# Reshaping a nanobody against glycine cleavage system H protein

The target was the glycine cleavage system H protein of Aromatoleum aromaticum.

Target sequence: MSNVPAELKYTKSHEWIRVEADGSLTIGVTDHAQEALGDVVFLELPEAGRQLAAGEACAVIESVKAASDIYAPVDGEVIASNQDAVDAPESVNADAYAAWLFKLKPANAGDVAALLDAQGYQAEIANA

Starting nanobody, numbered sequentially along its chain: DVQLVESGGGLVQPGGSLRLSCAASGFTFSDYPLGWFRQAPGKEREFIGTITSRVGRAWYAVSEKGRFTISRDNSKNTLYLQMNSLRPEDTAVYYCARKSRGIFADDFDYWGQGTLVTVSS

Predicted starting complex, target first:
Amino acid sequence: MSNVPAELKYTKSHEWIRVEADGSLTIGVTDHAQEALGDVVFLELPEAGRQLAAGEACAVIESVKAASDIYAPVDGEVIASNQDAVDAPESVNADAYAAWLFKLKPANAGDVAALLDAQGYQAEIANA
Amino acid sequence: DVQLVESGGGLVQPGGSLRLSCAASGFTFSDYPLGWFRQAPGKEREFIGTITSRVGRAWYAVSEKGRFTISRDNSKNTLYLQMNSLRPEDTAVYYCARKSRGIFADDFDYWGQGTLVTVSS
């Protein structure tokens, strides 16, 4: 059973989002996603300063089983990417919620309200 | 309308090479992963590989020992399959397909009509 922390927001494409106190967003892939992917071997993350549209493919995660895109959850600007995760991609398997991938400054702070809460995401993965 | 059109097929001798193209329209090409399949006469459709959307990282389900290479040019909305050291068993109709978005998605939602490759001595 995948861990789904109650305080995070989620997407249907299996990203998790933490809303930080300053309004910035921290994004990673869910525990469900890392289980489905298997051993993660490669990450490519967006550069700081890049402008993203909601739903835009902005990163790549590759495992022994597949290579997949990661999508921007809202419109925003990349403010950081996690080089430690790039250097040690297996950290995603060890703890998907500690292994953040990139951070956004959202274009509109209210856009996060449309994202799934933990219950909505649990329903999404149960119905899949 | 989403369209995928394969080209570049034809008759080639064993040991030869071909590059197949898949021209895409009707969607934001750079936002979607894509894949190549083939179907030999009398056989089920076989998955060759996929490529991610923006950076173009390819993943291959069939070991071809480097004979096949998938690439894309997002500025031209075109997916490619480079096939080298062709063998008679590579004779098939080759299809490109658009992969559903999402980390866990493995469905392909739109397909081309295919291009025939015949490898014959």

Nothing here was measured in a lab; all structures and binding effects are computational predictions.

## Mutant 1: positions 53 and 108

The nanobody received S to G at position 53 in CDR2 and F to Y at position 108 in CDR3. Neither old residue had assignable contacts, because the starting design could not be placed reliably on the target.

The predicted effect on binding was about neutral. The mutant's placement was also uncertain, so the starting design remained the parent.

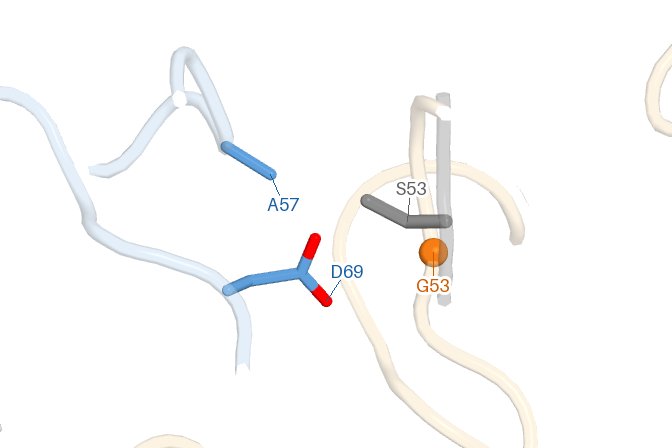
S to G at position 53 is shown with the old residue in gray, the new in orange, and target A57 and D69 in blue. Here and below, any dashes link polar atoms that lie close in one sampled model; the text counts only contacts that most of the models share.

## Mutant 2: positions 31, 53 and 99

S to G at position 53 returned, alongside D to N at position 31 in CDR1 and K to R at position 99 in CDR3. The old contacts were again unknown.

Against the parent, the predicted advantage went to the mutant, which became the new parent. N31 rested against target E56 and hydrogen-bonded to the A57 backbone. The G53 backbone bonded to target D69, and R99 to the backbone of target A67. Since glycine had brought no gain in mutant 1, N31, R99 or the combination probably mattered.

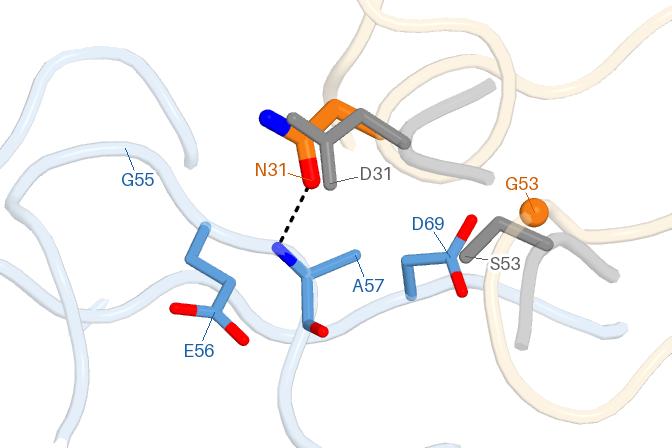
D to N at position 31 and S to G at position 53 appear with target G55, E56, A57 and D69.

## Mutant 3: positions 54, 55, 57 and 102

The substitutions were R to T at position 54, V to A at position 55, R to E at position 57 and G to R at position 102. In CDR2, R54 had touched target R50, A57 and D69, and V55 target E44 and V60. R57 had lain against target F42 and V60 while forming a salt bridge with E62. G102, in CDR3, had only grazed the surface.

Bearing these substitutions, the binder was predicted to bind far less strongly and had no dependable placement. Putting a negative charge beside target E62 was one plausible cause.

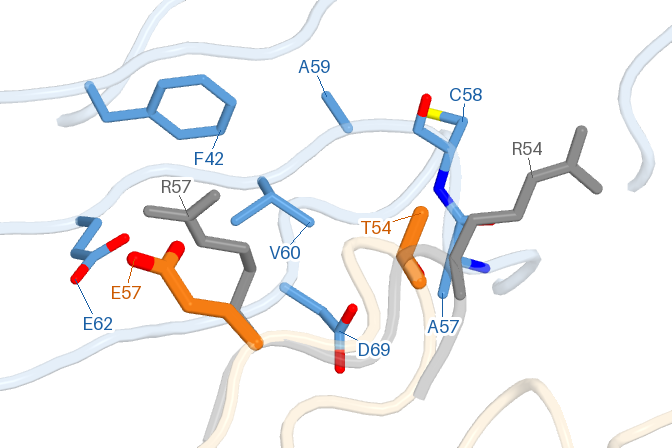
R to T at position 54 and R to E at position 57 are overlaid on the parent's pose, with target F42, V60, E62 and D69.

## Mutant 4: positions 59 and 103

Next came W to Y at position 59 in CDR2 and I to Q at position 103 in CDR3. W59 had covered target K65 and A66, bonding to the K65 backbone, and I103 had sat among target H14, A33, L37 and S68.

This mutant was expected to bind much more weakly, and its contacts could not be resolved. A polar glutamine may have suited the largely nonpolar patch poorly, while tyrosine offered less surface than tryptophan.

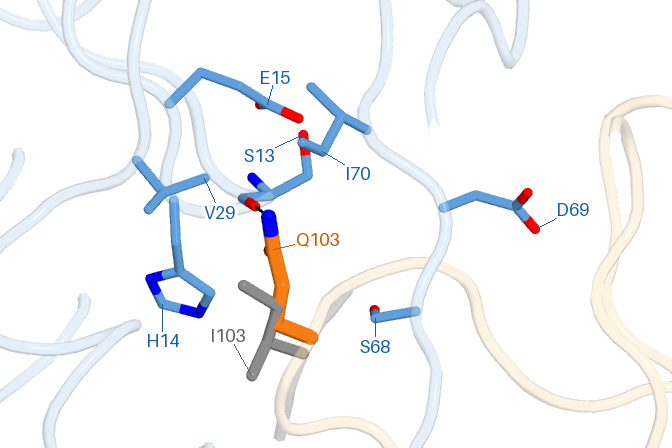
I to Q at position 103 is shown with target S13, H14, V29, S68 and I70.

## Mutant 5: positions 33 and 104

This mutant combined P to V at position 33 in CDR1 with F to V at position 104 in CDR3. P33 had brushed target D69 and Y71, while F104 had leaned on target H14 and the helical residues H32, A33 and A36.

Calculations indicated that the pair strongly favored complex formation, and both were carried forward. V33 stayed peripheral, and V104 kept its predecessor's partners except target H32. Elsewhere, T52 reached target V60, W59 reached target A67, and R99 gained a hydrogen bond to target S68. R54 and W59 lost their bonds to target D69 and K65, respectively, and I103 its packing against target S68. A smaller residue at 104, or removal of the rigid proline, may have let the loops settle differently.

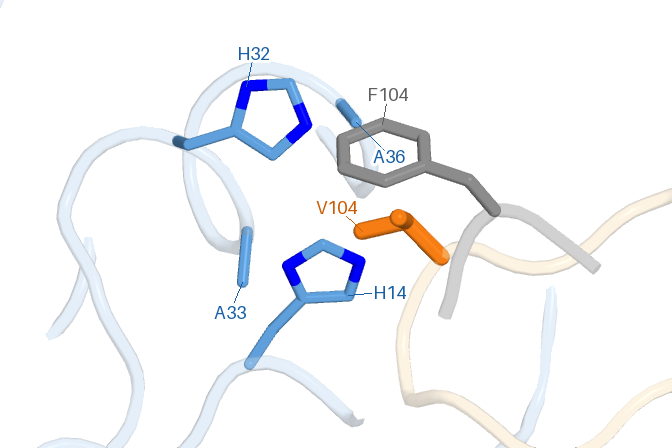
F to V at position 104 appears with target H14, H32, A33 and A36.

## Mutant 6: positions 53, 54 and 99

The changes were G to F at position 53, R to E at position 54 and R to T at position 99. G53 had bonded to target D69, R54 now had a salt bridge with target E56, and R99 had bonded to target A67 and S68.

Predicted affinity fell sharply relative to the parent, and no reliable pose emerged. Crowding at 53, repulsion from target E56 and threonine's short reach could each have contributed.

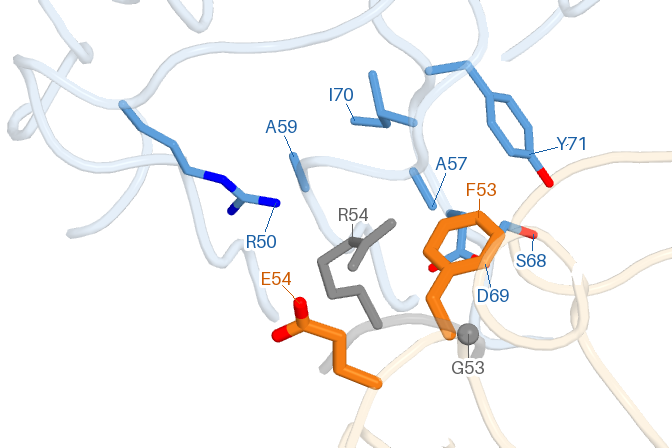
G to F at position 53 and R to E at position 54 are overlaid on the parent's pose, with target R50, A57, D69 and Y71.

## Mutant 7: positions 34, 55, 56 and 106

This set comprised L to M at position 34, V to I at position 55, G to A at position 56 and D to E at position 106. Only V55 had made steady contact, with target E44 and V60.

The computed effect on binding was positive, and the mutant became the parent. I55 kept both partners and added target A59, while the other new residues made no lasting contact. Isoleucine's extra carbon plausibly improved packing against the target's strand, though indirect help from the others could not be excluded.

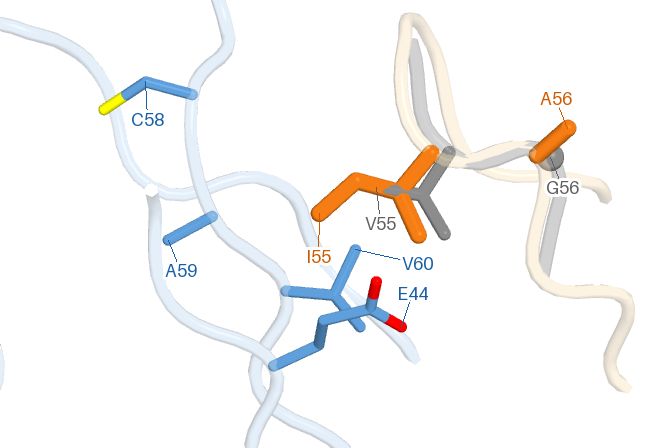
V to I at position 55 and G to A at position 56 are shown with target E44, C58, A59 and V60.

## Mutant 8: positions 53, 57 and 99

Here the binder took G to R at position 53, R to I at position 57 and R to H at position 99. The old residues had supplied polar links to target D69, E62, A67 and S68.

In predicted binding, the parent had the advantage. The mutant adopted a different pose, with R53 forming salt bridges to target E44 and E62. I57 merely skimmed target V41 and V64, and H99 lay against target A66. The new salt bridges apparently did not repay the loss of the earlier arrangement.

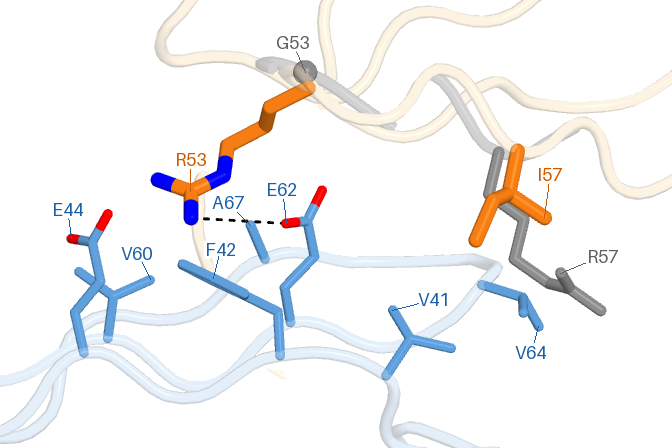
G to R at position 53 and R to I at position 57 appear with target V41, E44, E62 and V64, with the parent overlaid on the mutant's pose.

## Mutant 9: positions 31, 33, 101 and 104

The substitutions were N to D at position 31, V to A at position 33, R to P at position 101 and V to L at position 104. N31 had engaged target E56 and A57, V33 very little, and V104 target H14, A33 and A36. R101, in CDR3, had touched target G55 and Y71, bonding to the G55 backbone.

With these substitutions, the modelled binder held the target far less strongly. D31 added a backbone bond to target Y71 and L104 reached target H32, but P101 lost target G55 and R99 lost its bond to target S68. Proline may have distorted CDR3, and D31 put a negative charge beside target E56.

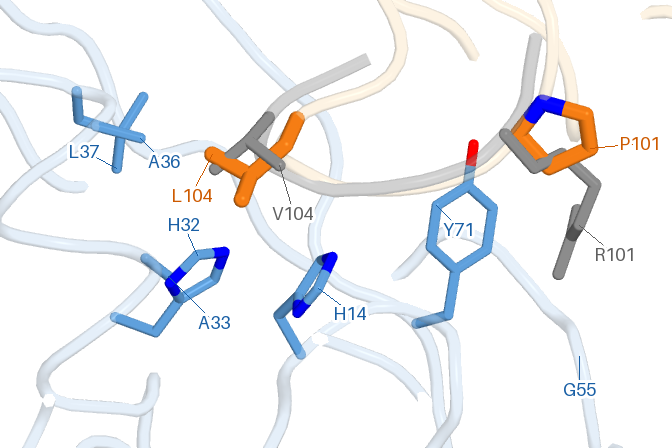
R to P at position 101 and V to L at position 104 are shown with target H14, H32, G55 and Y71.

## Mutant 10: positions 31 and 52

N to I at position 31 was paired with T to K at position 52. N31 had bonded to the target's A57 backbone, and T52, in CDR2, had nestled against target V60, A67 and S68.

The mutant was expected to bind far more weakly and could not be positioned with confidence. Isoleucine's side chain cannot hydrogen-bond, and lysine may have been too long for threonine's space.

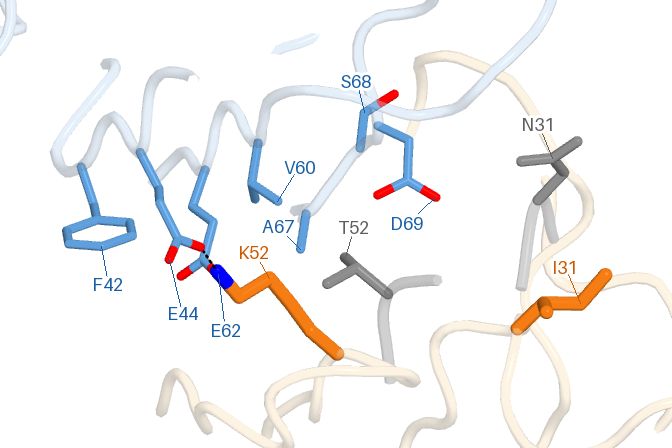
N to I at position 31 and T to K at position 52 appear with target V60, E62, A67 and S68.

## Mutant 11: positions 33, 54 and 101

This mutant carried V to Y at position 33, R to K at position 54 and R to V at position 101. V33 had grazed target A67 and D69, R54 had paired with target E56, and R101 had held target G55 and Y71.

Calculations indicated that the trio heavily disfavored complex formation, leaving no trustworthy pose. Lysine preserved the charge at 54, so tyrosine's bulk or the loss of arginine's reach and hydrogen bonding may have been responsible.

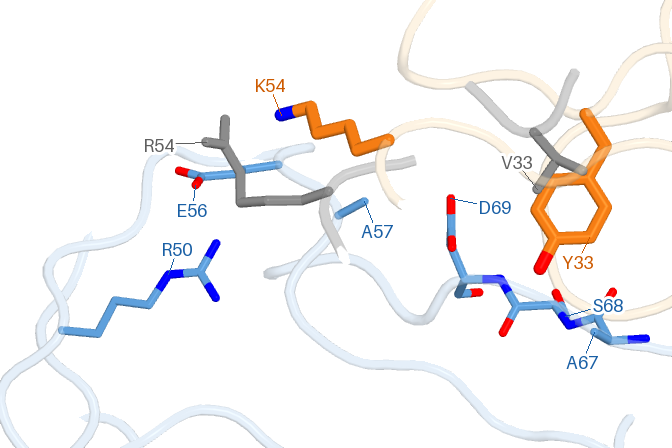
V to Y at position 33 and R to K at position 54 are shown with target R50, E56, A67 and D69.

## Mutant 12: positions 99 and 104

R to K at position 99 accompanied V to L at position 104. R99 had bonded to target A67 and S68, and V104 had touched target H14, A33 and A36.

Computed affinity decreased relative to the parent. K99 made no steady contact, L104 again added target H32, and N31 lost its packing against target E56. Positive charge alone seemed insufficient at 99, although leucine may have shared the blame.

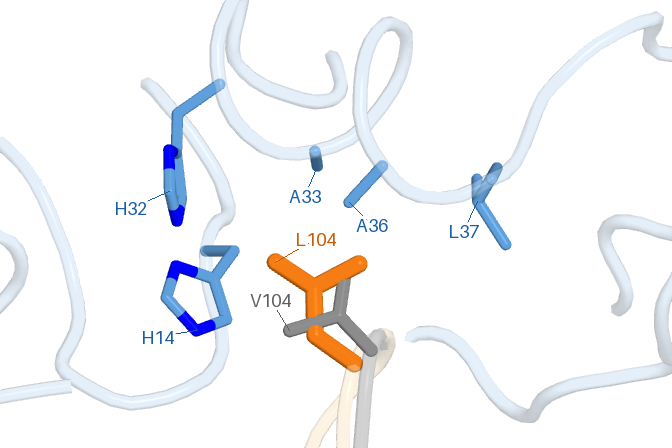
V to L at position 104 appears with target H14, H32, A33, A36 and L37.

## Mutant 13: positions 31, 33 and 55

N to D at position 31 and V to A at position 33 reappeared, now with I to Y at position 55. N31 had met target E56 and A57, V33 had been marginal, and I55 had covered target E44, A59 and V60.

The predicted effect on binding was negative. Yet Y55 kept those partners and added hydrogen bonds to target R50 and the C58 backbone, while D31 again reached target Y71. I103 lost target E15, but the contacts did not readily explain the decline.

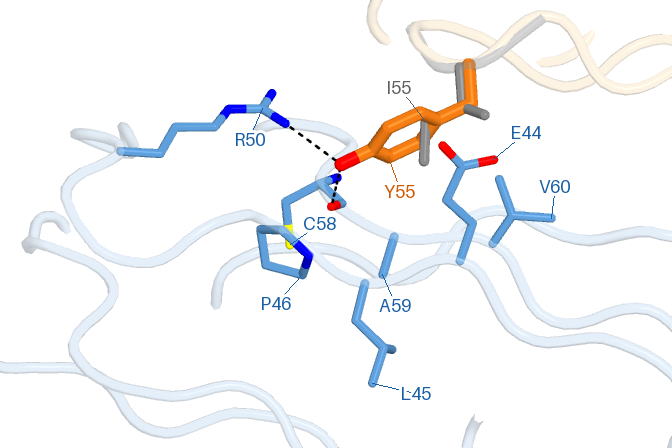
I to Y at position 55 is shown with target E44, R50, C58, A59 and V60.

## Mutant 14: positions 102, 103 and 104

CDR3 received G to I at position 102, I to L at position 103 and V to A at position 104. G102 had made only glancing contact, and V104 had met target H14, A33 and A36. I103 was by now surrounded by target S13, H14, E15, V29, L37 and I70, its backbone bonded to S13 and S68.

The computed comparison favored the parent. I102 hardly engaged, L103 touched only target H14, A33 and L37, and A104 met target A36 and L37 and took over the bond to S68. The loop appeared to have shifted out of its snug fit.

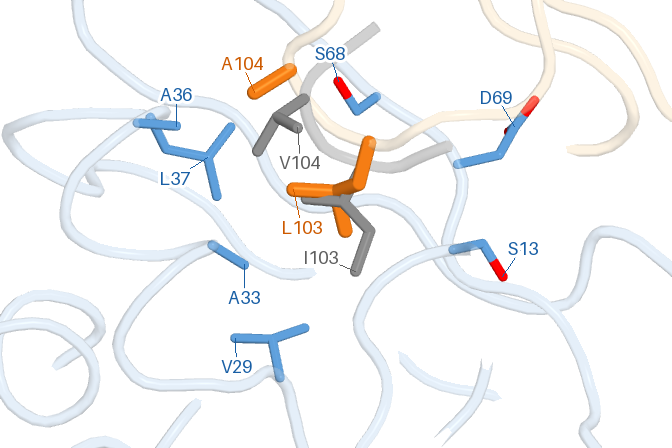
I to L at position 103 and V to A at position 104 appear with target S13, V29, A36, L37 and S68.

## Mutant 15: positions 99 and 102

The substitutions were R to Y at position 99 and G to L at position 102. R99 had bonded to target A67 and S68, while G102 had skimmed target S13, S68 and Y71.

Bearing both, the binder was predicted to bind much less strongly. Y99 found no steady partner, L102 only brushed target H14, and I103 lost its backbone bond to target S13 and its contact with E15. Beyond the missing arginine bonds, replacing glycine may have hindered the loop shape that seated I103.

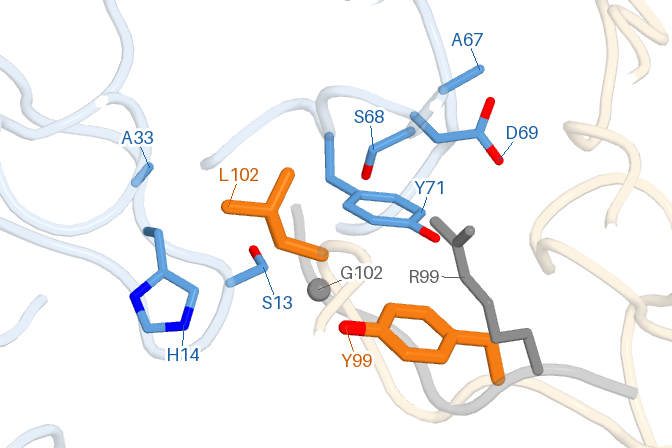
R to Y at position 99 and G to L at position 102 are shown with target S13, H14, A67 and S68.

## What this target wants from a binder

The best design was mutant 7, predicted to bind far better than the start. It carried N31, G53 and R99 from mutant 2, V33 and V104 from mutant 5, and its own M34, I55, A56 and E106.

Final sequence: DVQLVESGGGLVQPGGSLRLSCAASGFTFSNYVMGWFRQAPGKEREFIGTITGRIARAWYAVSEKGRFTISRDNSKNTLYLQMNSLRPEDTAVYYCARRSRGIVAEDFDYWGQGTLVTVSS

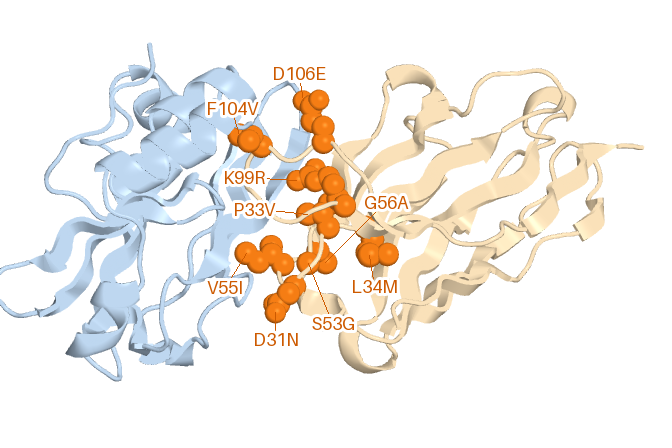
The final complex shows the target in pale blue, the binder in pale orange, and side chains that differ from the start as orange spheres.

Substitutions always came in groups, so individual preferences are inferences. The predictions favored branched, nonpolar binder residues at two patches: I103 and V104 around target H14 and the nearby helix, and I55 over target A59 and V60. A compact T52 and a broad W59 extended the packing across target K65 to S68.

They also favored arginines with specific partners: R54 and R57 for salt bridges to target E56 and E62, and R99 and R101 for hydrogen bonds to the target backbone at A67 and G55. A neutral, polar N31 supplied another at target A57, and glycine was preferred at binder positions 53 and 102.

The predictions disfavored designs with acidic residues at binder positions 31, 54 or 57, bulky ones at 33, 52, 53 or 102, a polar one at 103, or a replacement for R99, even lysine.